Q: What surface of the target does the binder cover?

A: The target is a DUF4783 domain-containing protein from a Bacteroidota bacterium. The binder, a nanobody, lies across its strands and nearby loops, where aromatic and aliphatic side chains sit among charged ones. Every structure and outcome here is computed, and none is measured.

Q: The target sequence is: MIIFYLAPGDKIKFYMGRVIKYLGVAILLGYGVSIWAEDGLPVLPGEVISAMKSGNASLLARYFNSSIELEIMGKDAIYSKSQAEMIMKDFFSKNSPVNFTVRFEGGPENARYAVGTLATSRGNYRVNILIKDNLIHQLRIDRE

The starting nanobody, numbered sequentially rather than by an antibody scheme, is: EVQLVESGGGLVQAGGSLRLSCVASGIISRSSVFAWYRQPPGNERDWVATITSLIDIYADSVKGRFTVSRDNAKNTLYLQMNSLEPEDTATYYCWDPWNEIWGQGTLVTVSS

In silico complex, binder last:
Amino acid sequence: MIIFYLAPGDKIKFYMGRVIKYLGVAILLGYGVSIWAEDGLPVLPGEVISAMKSGNASLLARYFNSSIELEIMGKDAIYSKSQAEMIMKDFFSKNSPVNFTVRFEGGPENARYAVGTLATSRGNYRVNILIKDNLIHQLRIDRE
Amino acid sequence: EVQLVESGGGLVQAGGSLRLSCVASGIISRSSVFAWYRQPPGNERDWVATITSLIDIYADSVKGRFTVSRDNAKNTLYLQMNSLEPEDTATYYCWDPWNEIWGQGTLVTVSS
């Protein structure tokens, strides 16, 4: 499908339902039709969304980069994957998720960012996730 | 209310340089993610670069020519644009995904 559609930013190369990329003219020439197969795909891997919704720190950690920046309620530091997993496990134990809704997503396919709302037993949190090469490089959580 | 204000645009000849500024009205965290976008005349908004605490990421069309930076003491983000080409003509915007805020934009015109 060849659709260009502007959310904030980068959809021009790509996608959606709402979806498309720039190679639309080249597609009419027959060369670019298959290039868009990945356009309109979700910014976040589905398992990341599932892990956030269910409070599954070990599943979420499968997507952590080996060095990840984690900011929770203003405490910002760089952690190993295993340290970040433990921190998220503690966070989820104290804030049982009810739902996670992606509110905004953008960036190029190899470096995506998303903002969402994590609804928990203790209230709502604003979550920012930076994904590069399908791995989480930054995760920021603050109360909404 | 958080606001972003771009400045530094103007008319420049091909091969020249400009530095754009984006001043944020709020405190910039070290973990804050910001992006630069541009909208060429009559076209849609294109991603240019993203600045993060760990890495800075560039569109292929500007890699090697543009550099992003930040000065947290001044709540200011920069886009240094070198080796400008007529195709770089656009209104340049900064974007704060955390607050979902765009700036008003600053026009850059590159003449041949």

With that as the baseline, what does the mutation W98Q do?

A: The binder's W98, in CDR3, lies against target R126, N128, R140 and D142, with a backbone hydrogen bond to R126. The modelled interaction gets weaker. The candidate has no reliable placement, perhaps because glutamine cannot replace the broad indole ring.

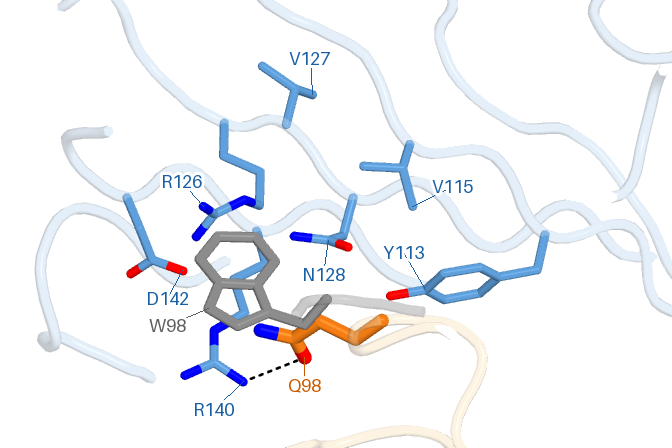
W98Q is shown near target R126, N128 and R140, with the old side chain gray, the new one orange and target residues blue. The close-ups each come from a single predicted structure, whose polar contacts are dashed; the text counts only contacts that most of the models share.

Q: What about A35S, in CDR1?

A: The alanine only grazes target Y113. The prediction is essentially unchanged. Serine finds no lasting partner, and binder R30 loses its salt bridge to target D76 at no evident cost. The baseline stays.

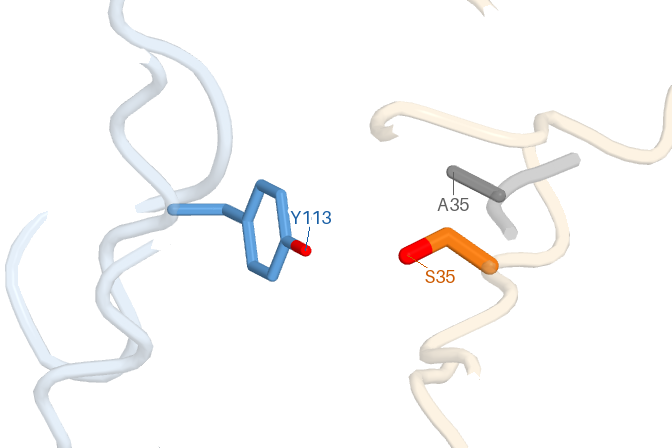
A35S is shown with target Y113.

Q: And S31N, in the same loop?

A: The serine hydrogen-bonds to target E71. This candidate comes out level. The binder shifts, but asparagine makes the same bond, so either small polar residue seems to serve. Serine remains.

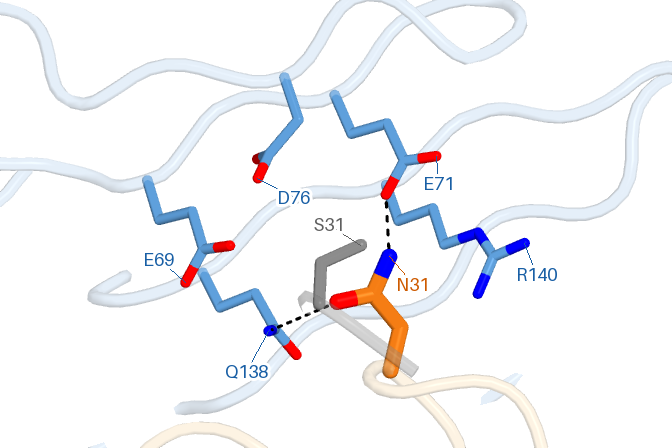
S31N is shown among target E69, E71 and Q138.

Q: Suppose I57V and P97V come together.

A: I57 in CDR2 touches target A111, and P97 in CDR3 rests on target F104 and Y113. The predicted effect is positive, and both mutations enter the baseline. V57 reaches target P108 as well as A111, while V97 keeps only Y113. Binder W47 gains target G107, and binder L54 trades target I78 for H137. The loops may settle more comfortably, though neither valine can be credited alone.

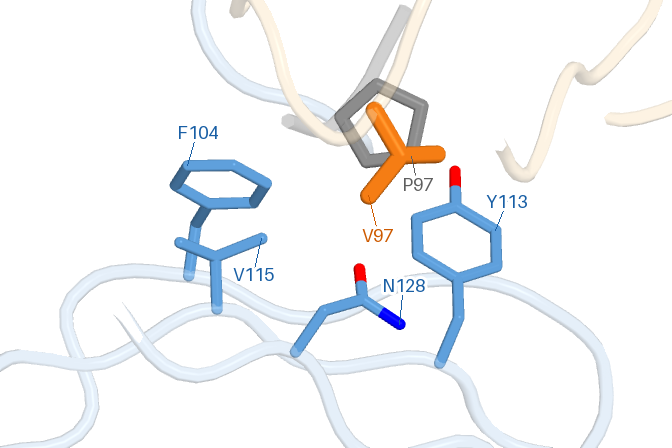
P97V is shown beside target F104 and Y113.

Q: What happens with W95A plus W98Q?

A: W95 contacts target F104 and Y113, while W98 spans the target strands around R126, N128 and R140. The pair comes out far behind in the prediction. A95 holds no stable contact, Q98 retains just N128, and the binder moves, breaking the hydrogen bond from its Y37 to target Y113. Removing both rings probably strips away much of CDR3's packing.

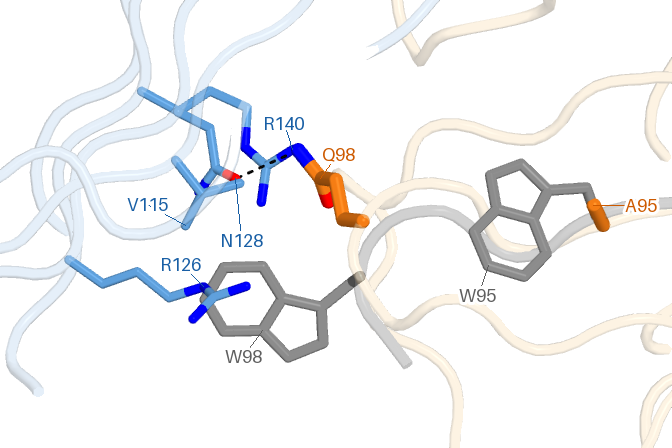
W95A and W98Q are shown near target R126, N128 and R140, with the old binder laid onto the new pose.

Q: How does A35G fare?

A: It removes the methyl group that brushes target Y113. The predicted effect is neutral, so alanine stays. Glycine has no persistent contact, the pose shifts, and binder W47 leaves target G107. As with serine, the result suggests this position contributes little.

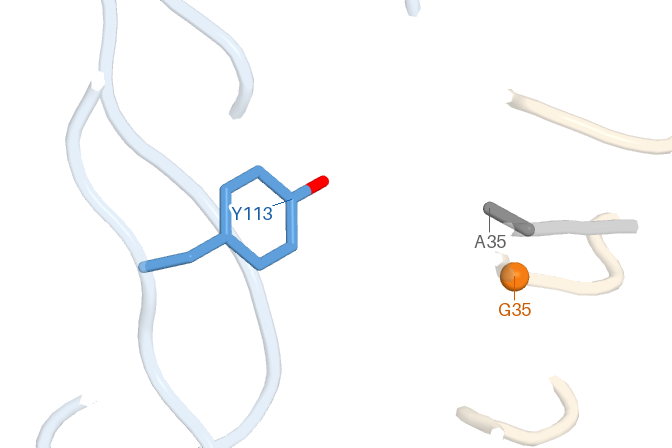
A35G is shown with target Y113.

Q: What if S31N is combined with W98F?

A: S31 now hydrogen-bonds to target E71 and, through its backbone, Q138. W98 still covers the patch around target N128. The modelled interaction gets much weaker, and no dependable pose emerges. S31N was tolerated on the earlier baseline, so suspicion falls on phenylalanine, which is smaller than tryptophan and lacks its ring NH. The pairing leaves that unproven.

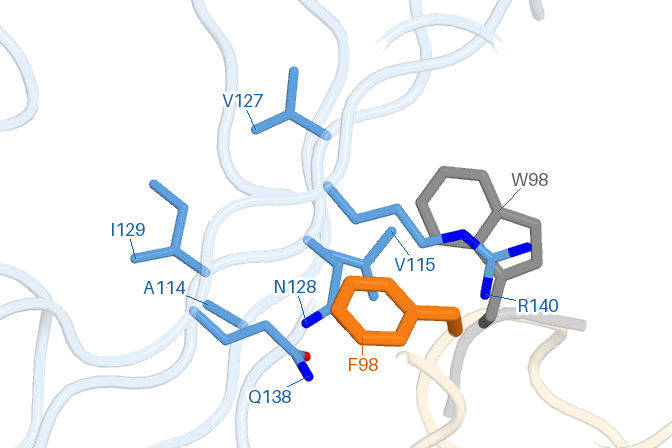
W98F is shown near target V115, N128 and Q138, with the variant laid onto the earlier design's pose.

Q: And W98T with E100W?

A: W98 occupies that same patch, while E100 forms salt bridges with target R103 and R126 and touches F104. This combination is expected to hurt badly. T98 reaches only target N128, W100 leans on target L6 and F104, and the binder shifts, again losing its Y37 bond to target Y113. A tryptophan farther along the loop apparently cannot make up for what is removed.

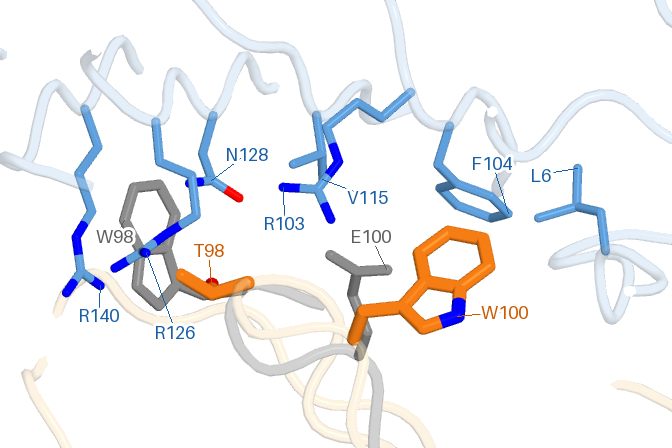
W98T and E100W are shown with target L6, F104, R126 and N128.

Q: What does I55F do in CDR2?

A: The isoleucine sits against target K132. The modelled interaction gets much stronger, making this the baseline. Phenylalanine contacts target L130 and H137 along with K132. Its ring plausibly covers a largely nonpolar patch that isoleucine leaves exposed, outweighing the lost hydrogen bonds from binder S29 and S32 to target E71 and R140.

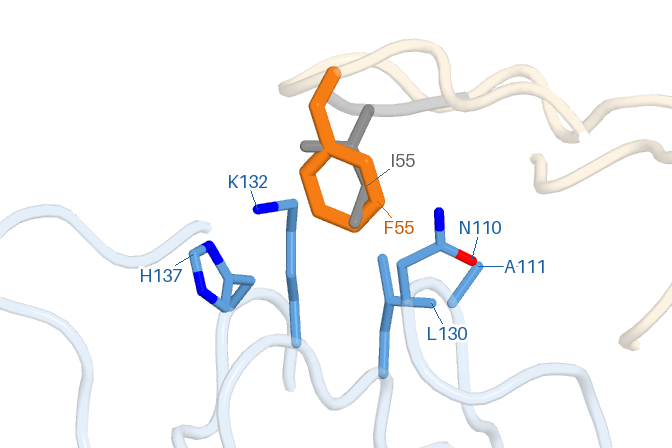
I55F is shown among target L130, K132 and H137.

Q: How about T50G with L54D?

A: T50 touches target A111, and L54 nestles against target I78 and H137. The candidate falls behind in the prediction. G50 loses its contact, and D54 hydrogen-bonds to H137 but gives up I78. Lost packing, or an acid placed near target E69, could be responsible; the two mutations cannot be separated.

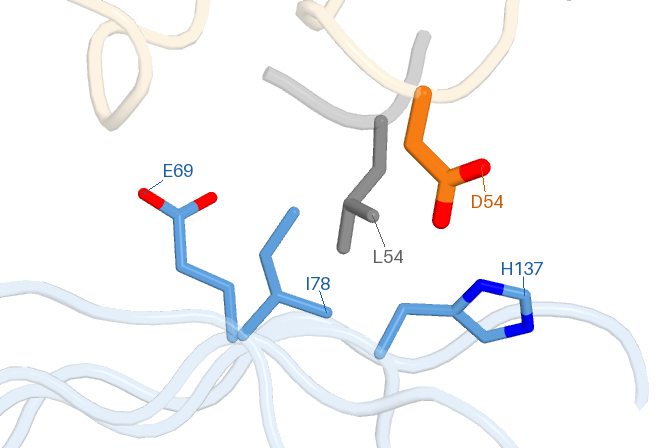
L54D is shown with target E69, I78 and H137.

Q: What comes of S31R and F55Y together?

A: S31 bonds to target E71 and Q138 and touches R140, while F55 covers target L130, K132 and H137. The predicted effect is strongly negative. R31 forms salt bridges with target E69 and D76, but binder R30 loses its bonds to those residues, and Y55 no longer reaches L130. The arginines may compete for partners, or the added hydroxyl may displace the ring.

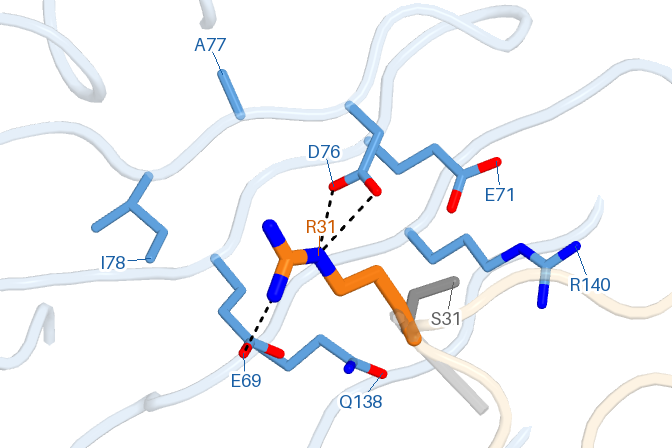
S31R is shown among target E69, E71, D76 and Q138.

Q: And E100Q by itself?

A: In this baseline the glutamate has a salt bridge to target R126. The mutation comes out ahead in the prediction and is carried forward. Q100 rests on target F104, and binder S31 gains a hydrogen bond to target R140. The salt bridge seems dispensable, and shedding the negative charge may make it easier to lie against an aromatic ring.

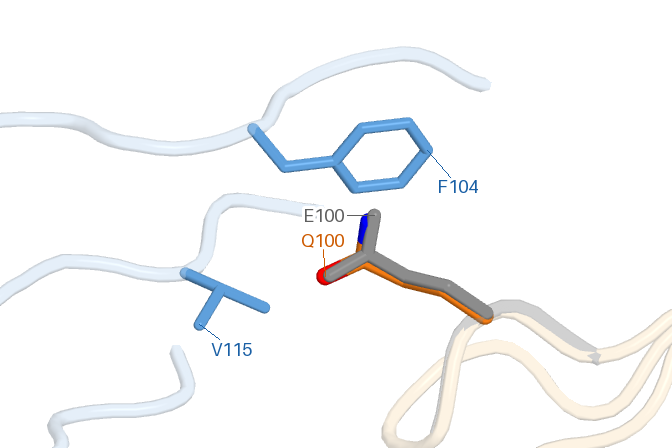
E100Q is shown near target F104 and V115, with the old binder laid onto the new pose.

Q: What about L54A with F55E?

A: L54 contacts target E69, I78 and H137, next to F55 on target L130, K132 and H137. The change is expected to hurt. A54 makes no lasting contact, E55 forms a salt bridge with K132, and binder S31 loses its bond to target R140. The charge pair probably fails to repay the packing lost across both positions.

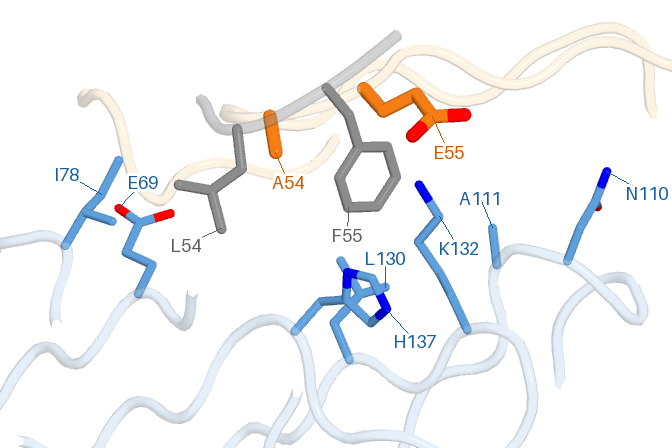
L54A and F55E are shown with target I78, L130, K132 and H137.

Q: Where does Q100R land?

A: The glutamine lies on target F104. The prediction hardly moves, so glutamine stays. Arginine keeps F104 and adds a salt bridge to target D10 and a hydrogen bond to the backbone of target Y5, while binder L54 slips off target E69. The extra polar bonds bring no net gain, possibly because water satisfies these groups equally well.

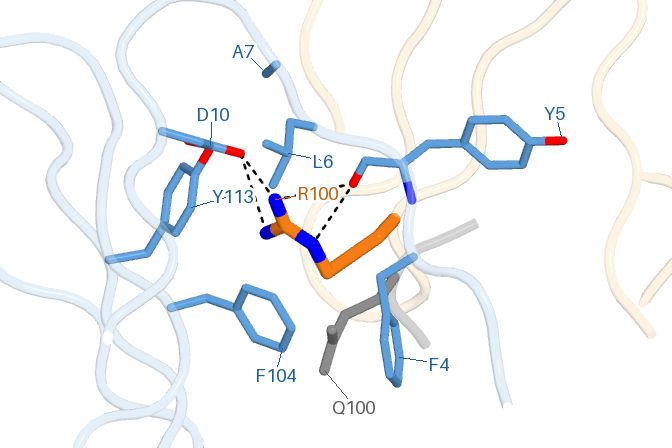
Q100R is shown with target Y5, D10 and F104.

Q: What is the effect of F55N?

A: It replaces the ring lying across target L130, K132 and H137. The modelled interaction weakens sharply. Asparagine instead hydrogen-bonds to the backbone of target N110, and binder W98 exchanges target Y113 and V115 for R126. A small polar side chain likely leaves the patch uncovered, with effects reaching CDR3.

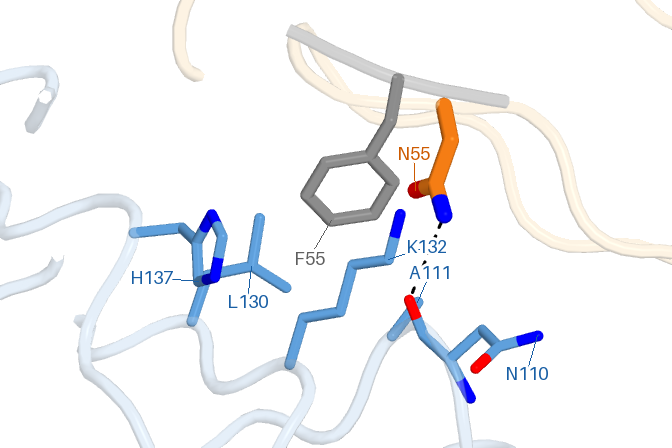
F55N is shown with target N110, L130, K132 and H137.

Q: And L54F?

A: The leucine fits among target E69, I78 and H137. This candidate finishes far behind in the prediction. Phenylalanine touches the same residues, and binder S31 loses its bond to target R140. The contacts hardly explain so large a drop, though the rigid ring may fit poorly.

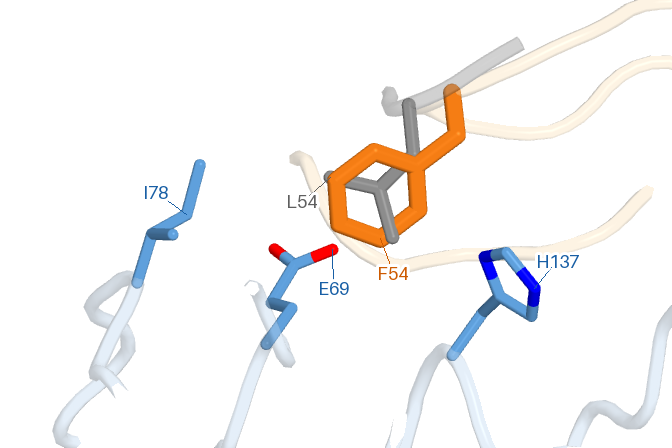
L54F is shown among target E69, I78 and H137.

Q: Which design is best overall?

A: The one carrying I55F, I57V, P97V and E100Q, with a confidently modelled interface and predicted binding far stronger than the start's. Its sequence is: EVQLVESGGGLVQAGGSLRLSCVASGIISRSSVFAWYRQPPGNERDWVATITSLFDVYADSVKGRFTVSRDNAKNTLYLQMNSLEPEDTATYYCWDVWNQIWGQGTLVTVSS

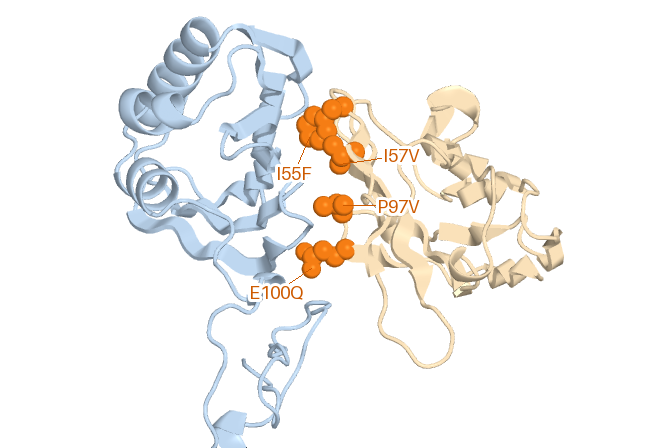
The whole final complex is shown with the target pale blue, the binder pale orange and side chains differing from the start as orange spheres.

Q: What does this target want from a binder?

A: The predictions favor close packing from CDR2 and CDR3. In CDR2, that means phenylalanine at 55 over target L130, K132 and H137, and leucine at 54 against target I78 and H137. In CDR3, they favor tryptophan at 98, which in the best design lies across target Y113, V115 and N128 through L130 and hydrogen-bonds to Q138. Every candidate replacing it falls behind. Binder W95 and Q100 meet target F104, with glutamine or arginine preferred to glutamate at 100. The valines at 57 and 97 are supported only as a pair.

In CDR1, a small polar residue at 31 suits target E71, alongside binder R30 pairing with target D76, while position 35 matters little. The predictions argue against shrinking W98, putting a ring at 54, or trading the packing at 54 and 55 for hydrogen bonds or salt bridges.